The starting design is an antibody Fv, a VH domain paired with a VL domain, seated against a glutaredoxin-like protein from Desulfobulbales. All the structures and binding effects here come from computation, with none measured in the lab.

Target sequence: MSQVEKDISQQRQQPEIHLLTLSTCFFCSTLKRQLKEAGFQYSYTDLDLLPESERDKQIEELREFNPEESFPVIIIDNVAIVGYQEERIKKELGLS

Starting design: VH: EVQLVESGGGLVQPGGSLRLSCAASGFTFRLSEMTWVRQAPGKGLEWVSVIANPSNTYYADSVKGRFTISRHNSKNTLFLQMNSLRAEDTAVYYCARLGYRTGFDVWGQGTTVTVSS VL: DIQMTQSPSSLSASVGDRVTITCRASQSISDYLNWYQQKPGKAPKLLIFAASSLQTGAPSRFSGSGSGTDFTLTISSLQPEDFATYYCQQIYSGPPWTFGQGTKLEIK

Co-folded model of the target and the binder:
């Protein structure tokens, strides 16, 4: 990558990406892997590894837009996508 | 004890329909990804469909538009609705759990579907 | 789609033999490769995941190796109960998840 390309990439701010996941969820693992391979930085919370009261609180806070408890949930800046919606995720990341 | 038990197989004519069920026990079903795999007589294994937790669904090209995977989480039951059946759909159908990074780590015993005129 | 090719298609061996079965992917799948054992009339059973990790309850005589496109299942000392068909499977990324065509192992 040339210095000019690096400068342009740095000026185009990387989106803020956070995942709400389960440690036992295959598609959650797949999404984490795909984001890493595409060069995106992200943070995540494996809800099933949280203490029970904290997990239940976070699931309750999600209930309004995730009533079926679908995972993964990917939050890109301020847009939440529920479930492994590959085409929609690519659109929000500017890959399509 | 983790267990999967299929039912609903049988003999059906081409163009017909059949609904398979898979009863799950011993794990938190509503949080698991579930899959169907089939095996035609004397042949290898073919992935058919997967339902992610709880509503995202994917299908092999050979069944897309004809088969529908679904689940009833409160009853711990996975389903496969098979429509417009063809002779090449003749197989033993297995349900399986998709384990984190391990693939299909729990399998049922299978149920046999025979499509014949 | 990622095609998985197993070799050999069938194999005869004696109790105590070292047996090797290979699997080749049409593109790199890193280490996302599983091995299953299927005995006649029974469902498949997971033996090896992540190319080389032995599934809980599988005998220690089974081992897996490989990464990328070329993978090997080895049985260090064949036992009578190892008569079965063995399948490799890729789970690289999302579906479709494809199996090899199988290797039938017969005990002489």
């Amino acid at each position: 990558m040339s210095q000019v390309e690096k400068d342009i990439s740095q000026q185009r701010q990387q989106p803020e990406i956070h995942l709400l996941t389960l440690s036992t969820c295959f598609f959650c693992s797949t999404l984490k892997r795909q984001l890493k391979e595409a060069g995106f930085q992200y943070s995540y919370t494996d809800l099933d590894l949280l203490p029970e009261s904290e997990r239940d609180k976070q699931i309750e806070e999600l209930r309004e837009f995730n009533p079926e408890e679908s995972f993964p949930v990917i939050i890109i800046d301020n847009v939440a996508i529920v479930g492994y919606q590959e085409e929609r995720i690519k659109k929000e990341l500017g890959l399509s | 004890e983790v267990q999967l038990v299929e039912s609903g197989g049988g003999l059906v004519q081409p163009g017909g329909s059949l609904r398979l069920s898979c009863a799950a026990s011993g794990f938190t079903f509503r949080l698991s990804e579930m899959t169907w795999v089939r095996q035609a007589p004397g042949k290898g294994l073919e992935w058919v469909s997967v339902i992610a937790n709880p509503s995202n669904t994917y299908y092999a090209d050979s069944v897309k538009g004809r088969f529908t995977i679904s689940r009833h989480n409160s009853k711990n039951t996975l389903f496969l609705q098979m429509n417009s059946l063809r002779a090449e759909d003749t197989a033993v159908y297995y349900c399986a759990r998709l384990g984190y990074r391990t693939g299909f780590d729990v399998w049922g015993q299978g149920t046999t579907v025979t499509v014949s005129s | 789609d990622i095609q998985m090719t197993q070799s050999p298609s069938s194999l005869s061996a004696s109790v105590g033999d070292r047996v090797t079965i290979t699997c080749r992917a049409s593109q790199s799948i890193s280490d996302y490769l599983n091995w299953y054992q299927q005995k006649p009339g029974k469902a498949p059973k997971l033996l090896i995941f992540a190319a080389s990790s032995l599934q809980t309850g599988a005998p220690s005589r089974f081992s897996g190796s490989g990464s990328g496109t070329d993978f090997t299942l080895t049985i260090s000392s064949l036992q009578p109960e190892d008569f079965a068909t063995y399948y490799c499977q890729q789970i690289y990324s999302g579906p479709p998840w494809t199996f090899g065509q199988g290797t039938k192992l017969e005990i002489k």

Numbering runs sequentially along each chain rather than following an antibody scheme. Antibody residues carry a VH or VL label, and the rest belong to the target.

The Fv sits around two neighboring target phenylalanines. VH L98 and VL I91 rest against F26, while VH V50, A52 and Y58 join VL P95 against F27. VL W97 touches both rings, and VH E33 hydrogen bonds to the backbone of both residues.

To one side, VH L31 meets target L22, VH Y100 lies over S23, T24 and S29, and VH R30 forms a salt bridge with E69. Elsewhere, VH Y58 hydrogen bonds to the Y84 backbone, VL Y32 to R33, and VL Y92 to E37. This Fv serves as the current lead until a design improves on it.

## Design 1: CDR-H2 and CDR-L3

For VH P54G + VL S93I, predicted binding to the target is steady. VL S93 only grazes the target, whereas the isoleucine leans on Q34 and makes a backbone hydrogen bond to T30. The VH glycine trades a faint contact with E68 for one with S70, and VH N53 gains a hydrogen bond to the F71 backbone. These additions bring no net benefit, so the current lead stays.

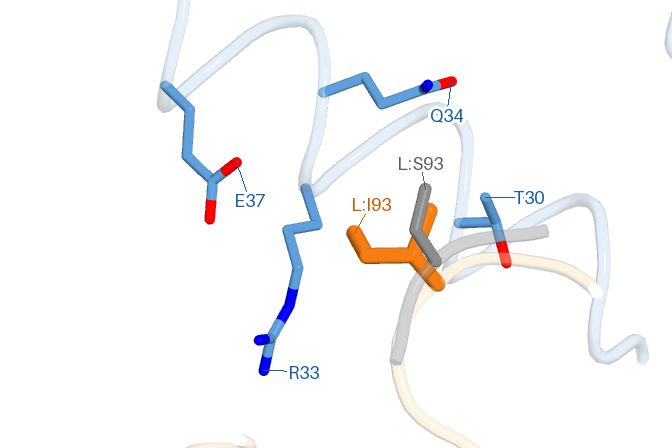
VL S93I beside target T30, R33, Q34 and E37, with the old side chain in gray, the new one in orange and target residues in blue. Only one of the repeated predictions is pictured each time, with dashes for its possible hydrogen bonds; the discussion ignores those that don't recur across predictions.

## Design 2: CDR-H2

Judged against the current lead, VH P54G alone confers no change in predicted binding. The proline barely reaches target E68. The glycine makes a backbone hydrogen bond to S70, and VH N53 again finds the F71 backbone. Greater loop flexibility may offset the new bonds, and the proline is kept.

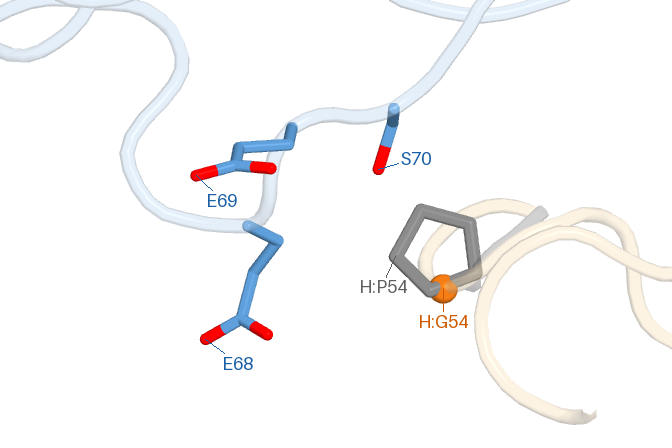
VH P54G near target E68, E69 and S70.

## Design 3: CDR-H1 and CDR-H2

The VH R30K + E33M + Y58V variant is predicted to bind far less strongly than the current lead, and is dropped. It has no reliable pose, so only the old contacts offer clues. Methionine cannot reproduce the hydrogen bonds from VH E33 to the backbone of target F26 and F27. Valine offers F27 less surface than tyrosine, though lysine keeps the charge that paired with E69. The blame cannot be assigned to one edit.

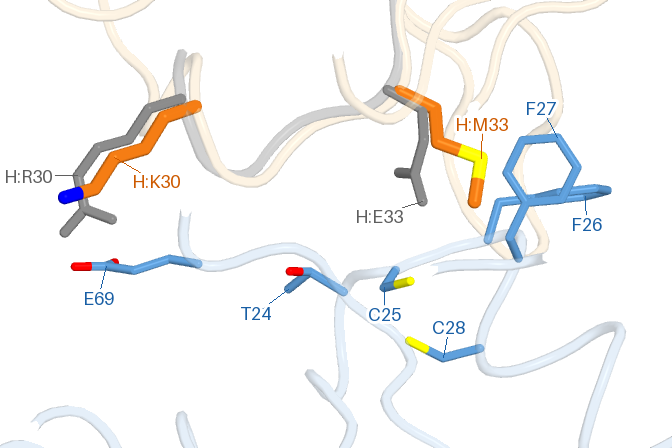
VH E33M and R30K, with the variant laid onto the earlier design's pose, near target T24 through C28 and E69.

## Design 4: CDR-H2 and CDR-H3

VH N53I + P54T + Y100Q is expected to make the antibody a weaker binder than the current lead. VH N53 and P54 only skim the target's E68 to F71 loop, while VH Y100 covers S23, T24 and S29. The variant cannot be placed with confidence, which leaves the cause open, and it is set aside.

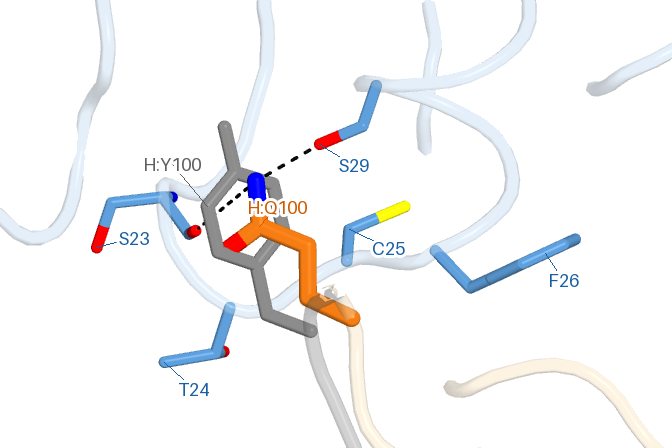
VH Y100Q by target S23, T24, C25, F26 and S29.

## Design 5: CDR-H1 and CDR-H3

Variant VH L31Y + Y100S shows a gain in predicted affinity. The new tyrosine keeps leucine's contact with target L22 and adds a hydrogen bond to E69. The serine sits against T24 and C25, hydrogen bonds to the S23 backbone, and pairs its own backbone with that of T24.

A small polar residue may let CDR-H3 settle closer to this target loop, although either edit could drive the gain. Both carry forward into the new lead.

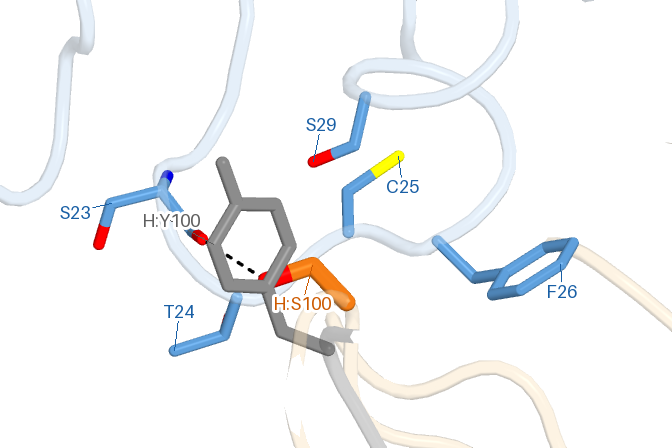
VH Y100S against target S23, T24, C25, F26 and S29.

## Design 6: CDR-H1 and CDR-H3

For VH R30L + L98S, predicted binding is much lower. Leucine cannot make arginine's salt bridge to target E69, and serine has little of the nonpolar surface that VH L98 presents to F26. Either loss could matter, but no dependable pose is available to tell. The lead is unchanged.

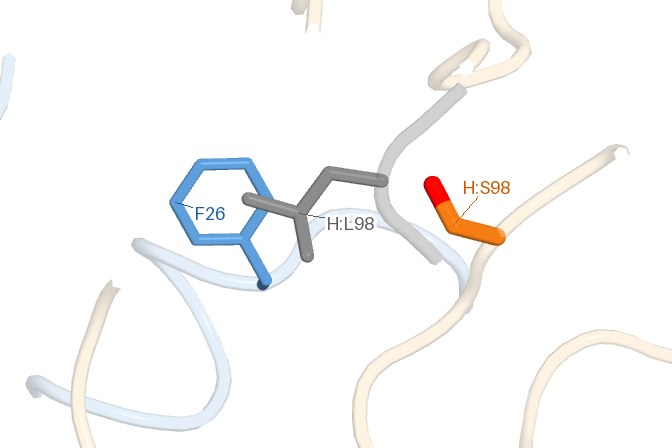
VH L98S next to target F26.

## Design 7: CDR-H2

Compared with the current lead, VH Y58F leaves modelled binding about the same. In this lead the tyrosine rests on target F27 without its earlier hydrogen bond, and phenylalanine makes the same ring contact. VL Y92 also gains a backbone hydrogen bond to R33. The hydroxyl looks dispensable in this setting, but removing it gains nothing, so tyrosine stays.

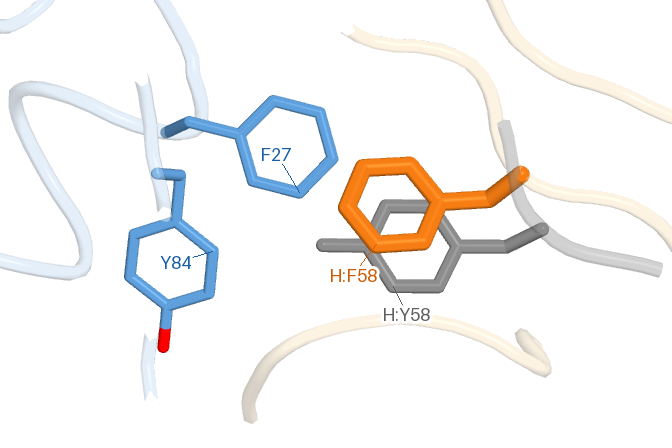
VH Y58F beside target F27 and Y84.

## Design 8: CDR-H2 and CDR-H3

The VH N53S + P54I + L98Y variant appears, by prediction, to bind much more weakly than the current lead. In the lead, VH N53 brushes target E69 through F71, VH P54 lies against E68 and S70, and VH L98 meets F26. Tyrosine may be too bulky beside F26, but the variant's pose is uncertain and the CDR-H2 edits could also contribute. None is kept.

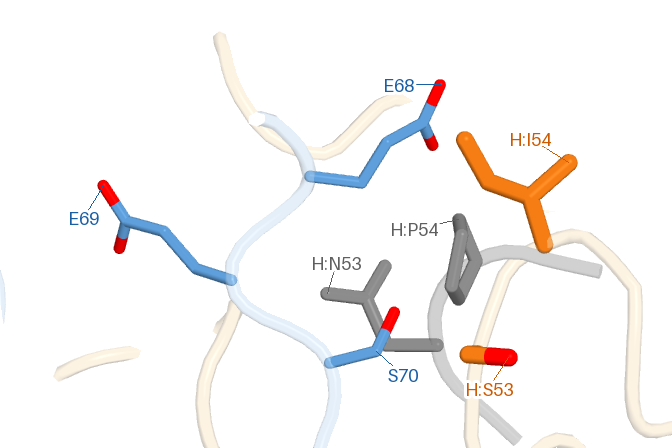
VH N53S and P54I near target E68, E69 and S70.

## Design 9: CDR-H2 and CDR-H3

VH Y58L + L98F is predicted to make the antibody far less potent at binding than the current lead. The new residues still touch target F27 and F26, respectively, but the surroundings shift. VH Y31 gains contacts with target R55 and I59, and VH N56 with F27, while VL Y32 loses R33 and VL I91 loses F26.

Reshaping the pocket around the two rings may pull VL away from the target. The design is discarded.

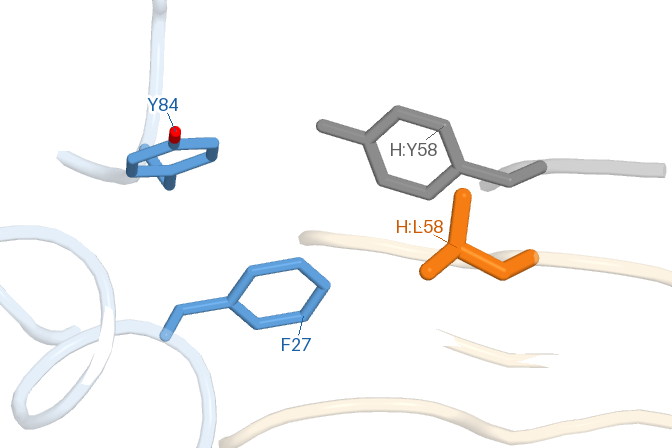
VH Y58L beside target F27 and Y84.

## Design 10: CDR-H3, CDR-L1 and CDR-L3

Variant VH G99L + VL Y32W + VL Y92L shows essentially no change in computed affinity. The VH leucine settles on target T24, which glycine hardly reaches. Tryptophan keeps tyrosine's packing on R33 but loses the hydrogen bond, and VL position 92 remains only loosely engaged.

Nearby, VH S100 gains a hydrogen bond to S29, and VL S93 trades one with Q34 for a backbone bond to T30. Gains and losses seem to cancel, and the lead holds.

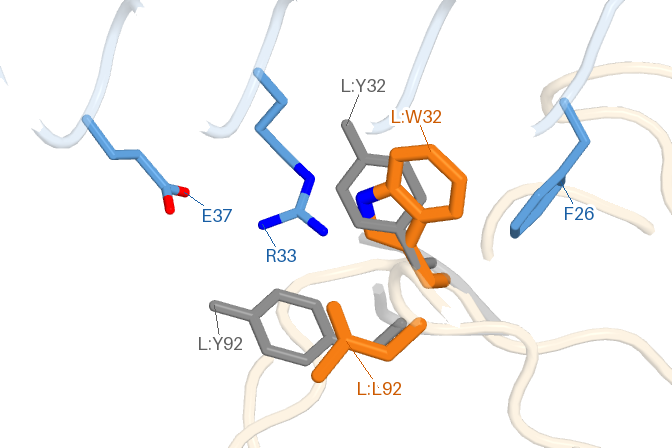
VL Y32W and Y92L near target F26, R33 and E37.

## Design 11: CDR-H2, CDR-H3 and CDR-L3

For VH N56T + VH S100N + VL W97F, predicted binding is higher. VH N56 only skirts target G83 and Y84, whereas threonine hydrogen bonds to the Y84 backbone. Asparagine at VH 100 preserves serine's bonds to S23 and T24, and extends to touch F26 and hydrogen bond with S29. The smaller VL F97 keeps F26 but gives up F27.

VH Y58 also gains a hydrogen bond to E86, while VH P54 loses its contact with E68 and VL S93 its bond to Q34. The added polar contacts plausibly help, though no edit is tested alone. All three enter the lead.

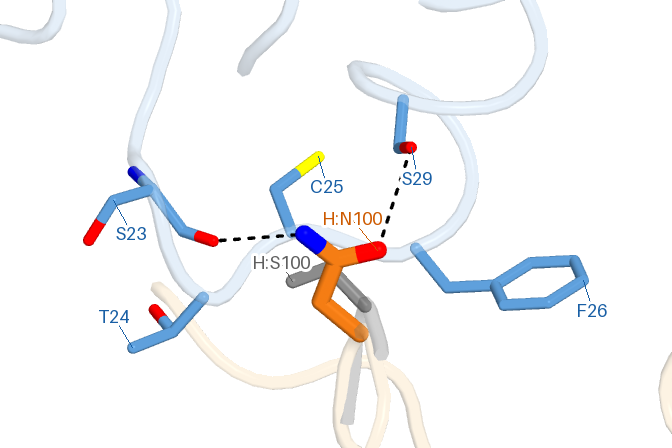
VH S100N against target S23, T24, C25, F26 and S29.

## Design 12: CDR-H1

Against the current lead, VH Y31F confers diminished predicted binding. The tyrosine lies against target L22, E69 and F71 and hydrogen bonds to E69, but phenylalanine retains only L22. Farther away, VH Y58 loses its bond to E86 and VH N100 its contact with F26. Since the edit removes only a hydroxyl, that group probably helps hold the ring in place. Tyrosine stays.

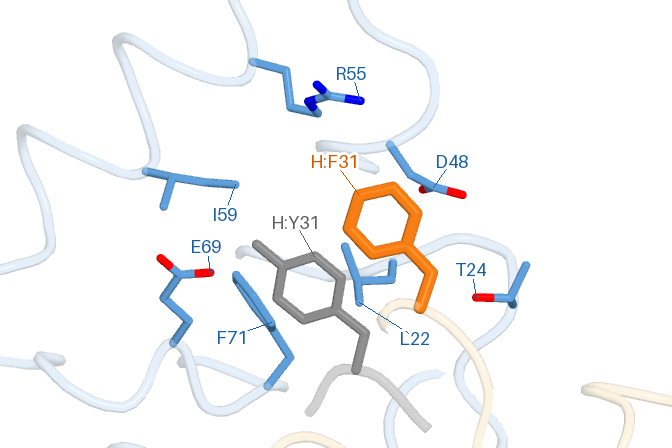
VH Y31F among target residues including L22, R55, I59, E69 and F71.

## Design 13: CDR-H3

The VH L98E variant is modelled as binding far less strongly than the current lead. Glutamate still touches target F26, but it puts a charge where leucine offers a nonpolar surface, which is likely costly. VH V50 loses F27, and VH T56 and Y58 lose their bonds to Y84 and E86. A new hydrogen bond from VH N53 to the E69 backbone does not compensate, and leucine is retained.

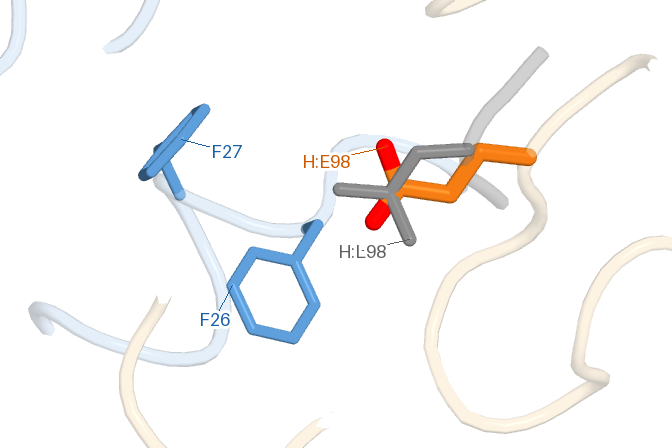
VH L98E next to target F26 and F27.

## Design 14: CDR-H2

VH S55R is expected to make the antibody a stronger binder than the current lead. Serine has no consistent contact with the target, while the long arginine reaches Q85 and packs against it. VH T56 also gains F27, and the framework residue VH N73 hydrogen bonds to E68.

The arginine lands near the positive charge of target R88, so the benefit more likely comes from packing and loop placement than from electrostatics. This becomes the current lead.

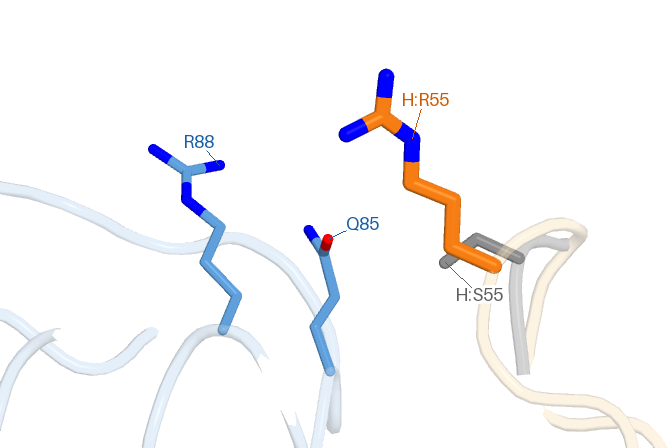
VH S55R near target Q85 and R88.

## Design 15: CDR-L3

Variant VL I91P shows about the same predicted affinity. Proline sits against target F26 as isoleucine does, and VL Y32 adds packing on R33. This side of the pocket seems to accept either nonpolar shape, and the lead keeps isoleucine.

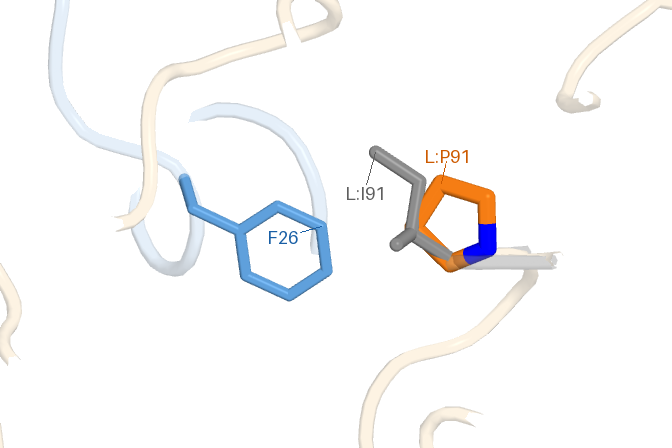
VL I91P against target F26.

## Design 16: CDR-H1 and CDR-H3

For VH R30N + N100Y, computed binding is lower. The lead's VH R30 forms a salt bridge with target E68, which asparagine replaces with a hydrogen bond to that residue's backbone. Tyrosine at VH 100 keeps the bonds to T24 and S29 but loses the S23 bond and the C25 contact.

VH R55 and T56 also slip off Q85 and F27, and VL Y92 loses its bond to R33. Lost charge, added bulk or both may be responsible, and neither edit is kept.

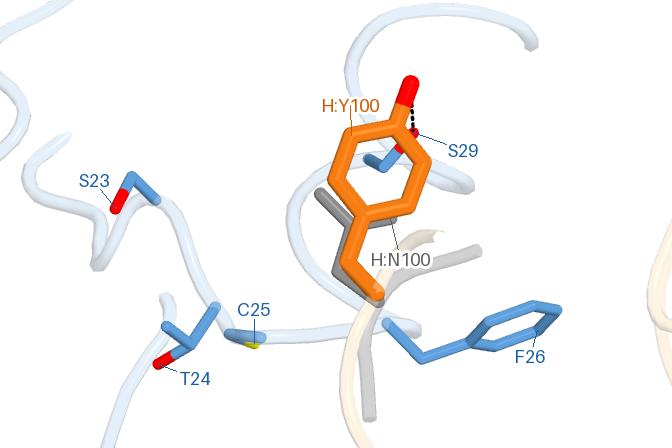
VH N100Y by target S23, T24, C25, F26 and S29.

## Design 17: CDR-H2 and CDR-H3

Judged against the current lead, VH R55T + T56V + N100M weakens predicted binding. Threonine at VH 55 no longer reaches target Q85. Valine resembles the threonine it replaces in shape, but loses the hydrogen bond to the Y84 backbone and the F27 contact. Methionine covers T24 through F26 and S29, yet drops asparagine's bonds to S23 and S29. Nonpolar contact seems a poor substitute for these bonds, though the edits cannot be separated. The lead stands.

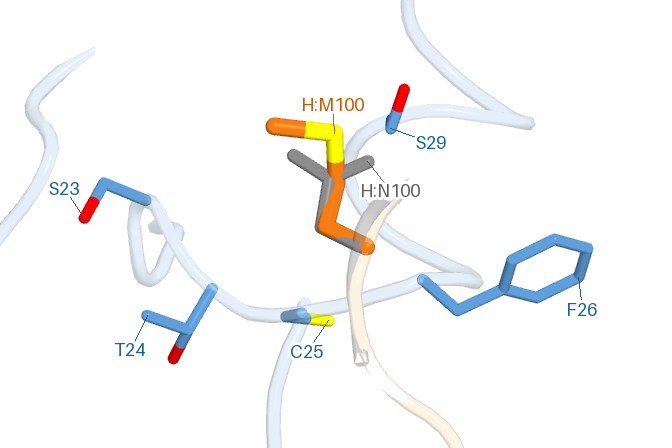
VH N100M against target S23, T24, C25, F26 and S29.

## Design 18: CDR-H1, CDR-H2 and CDR-L3

The VH Y31D + VH Y58F + VL Y92D variant is predicted to bind less strongly than the current lead. Aspartate at VH 31 keeps target L22 and forms a salt bridge with target R55, but gives up tyrosine's contacts with E69 and F71. VH F58 touches F27 and Y84 but cannot hydrogen bond to E86. VL D92 preserves the backbone bond to R33.

VL Y32 gains packing on R33, while VH N73 loses its bond to E68. The new salt bridge apparently cannot cover the combined losses, and the edits are dropped.

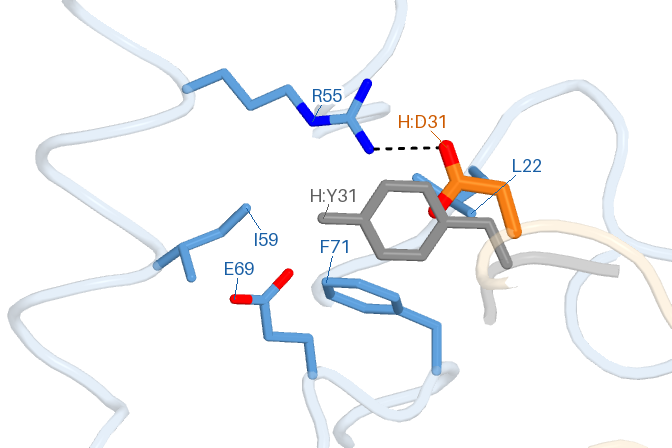
VH Y31D among target L22, R55, I59, E69 and F71.

## What this target wants

The best overall is design 14, predicted to bind far better than the start, with a confidently modelled interface. It carries VH L31Y + S55R + N56T + Y100N and VL W97F.

Final design: VH: EVQLVESGGGLVQPGGSLRLSCAASGFTFRYSEMTWVRQAPGKGLEWVSVIANPRTTYYADSVKGRFTISRHNSKNTLFLQMNSLRAEDTAVYYCARLGNRTGFDVWGQGTTVTVSS VL: DIQMTQSPSSLSASVGDRVTITCRASQSISDYLNWYQQKPGKAPKLLIFAASSLQTGAPSRFSGSGSGTDFTLTISSLQPEDFATYYCQQIYSGPPFTFGQGTKLEIK

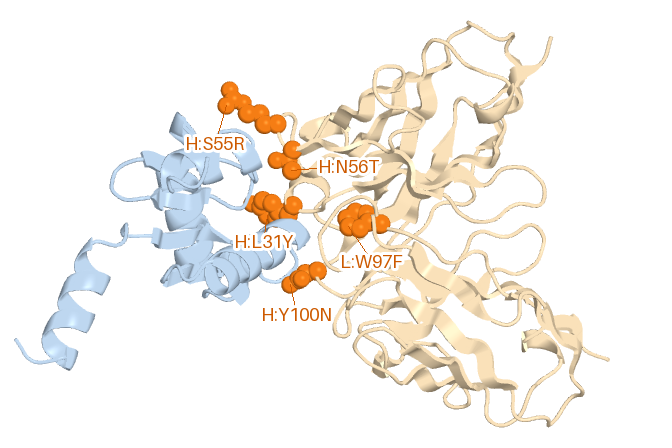
The whole final complex, with the target in pale blue, the antibody in pale orange and side chains that differ from the start as orange spheres.

The predictions favor a close-fitting, nonpolar pocket around target F26 and F27. Leucine suits VH 98: glutamate alone causes a large predicted loss, as do combinations containing serine, phenylalanine or tyrosine there. An aromatic ring at VH 58 looks safest, while VL 91 accepts isoleucine or proline. VH E33 and its bonds to the target backbone are worth keeping, though it is never edited alone.

Around the pocket, the predictions favor well-placed polar groups. Tyrosine at VH 31 spans L22, E69 and F71, and its hydroxyl matters. Arginine at VH 55 reaches Q85 and improves predicted binding on its own. Evidence from combined edits also supports a compact polar residue, serine or asparagine, at VH 100 for the S23 to C25 loop, threonine at VH 56 for the Y84 backbone, and arginine at VH 30 for the acidic E68 and E69.

Avoid charge or a change of size at VH 98, and avoid trading those hydrogen-bonding side chains for nonpolar ones. The edits tried at the VL edge, near target R33 and Q34, bring no predicted gain.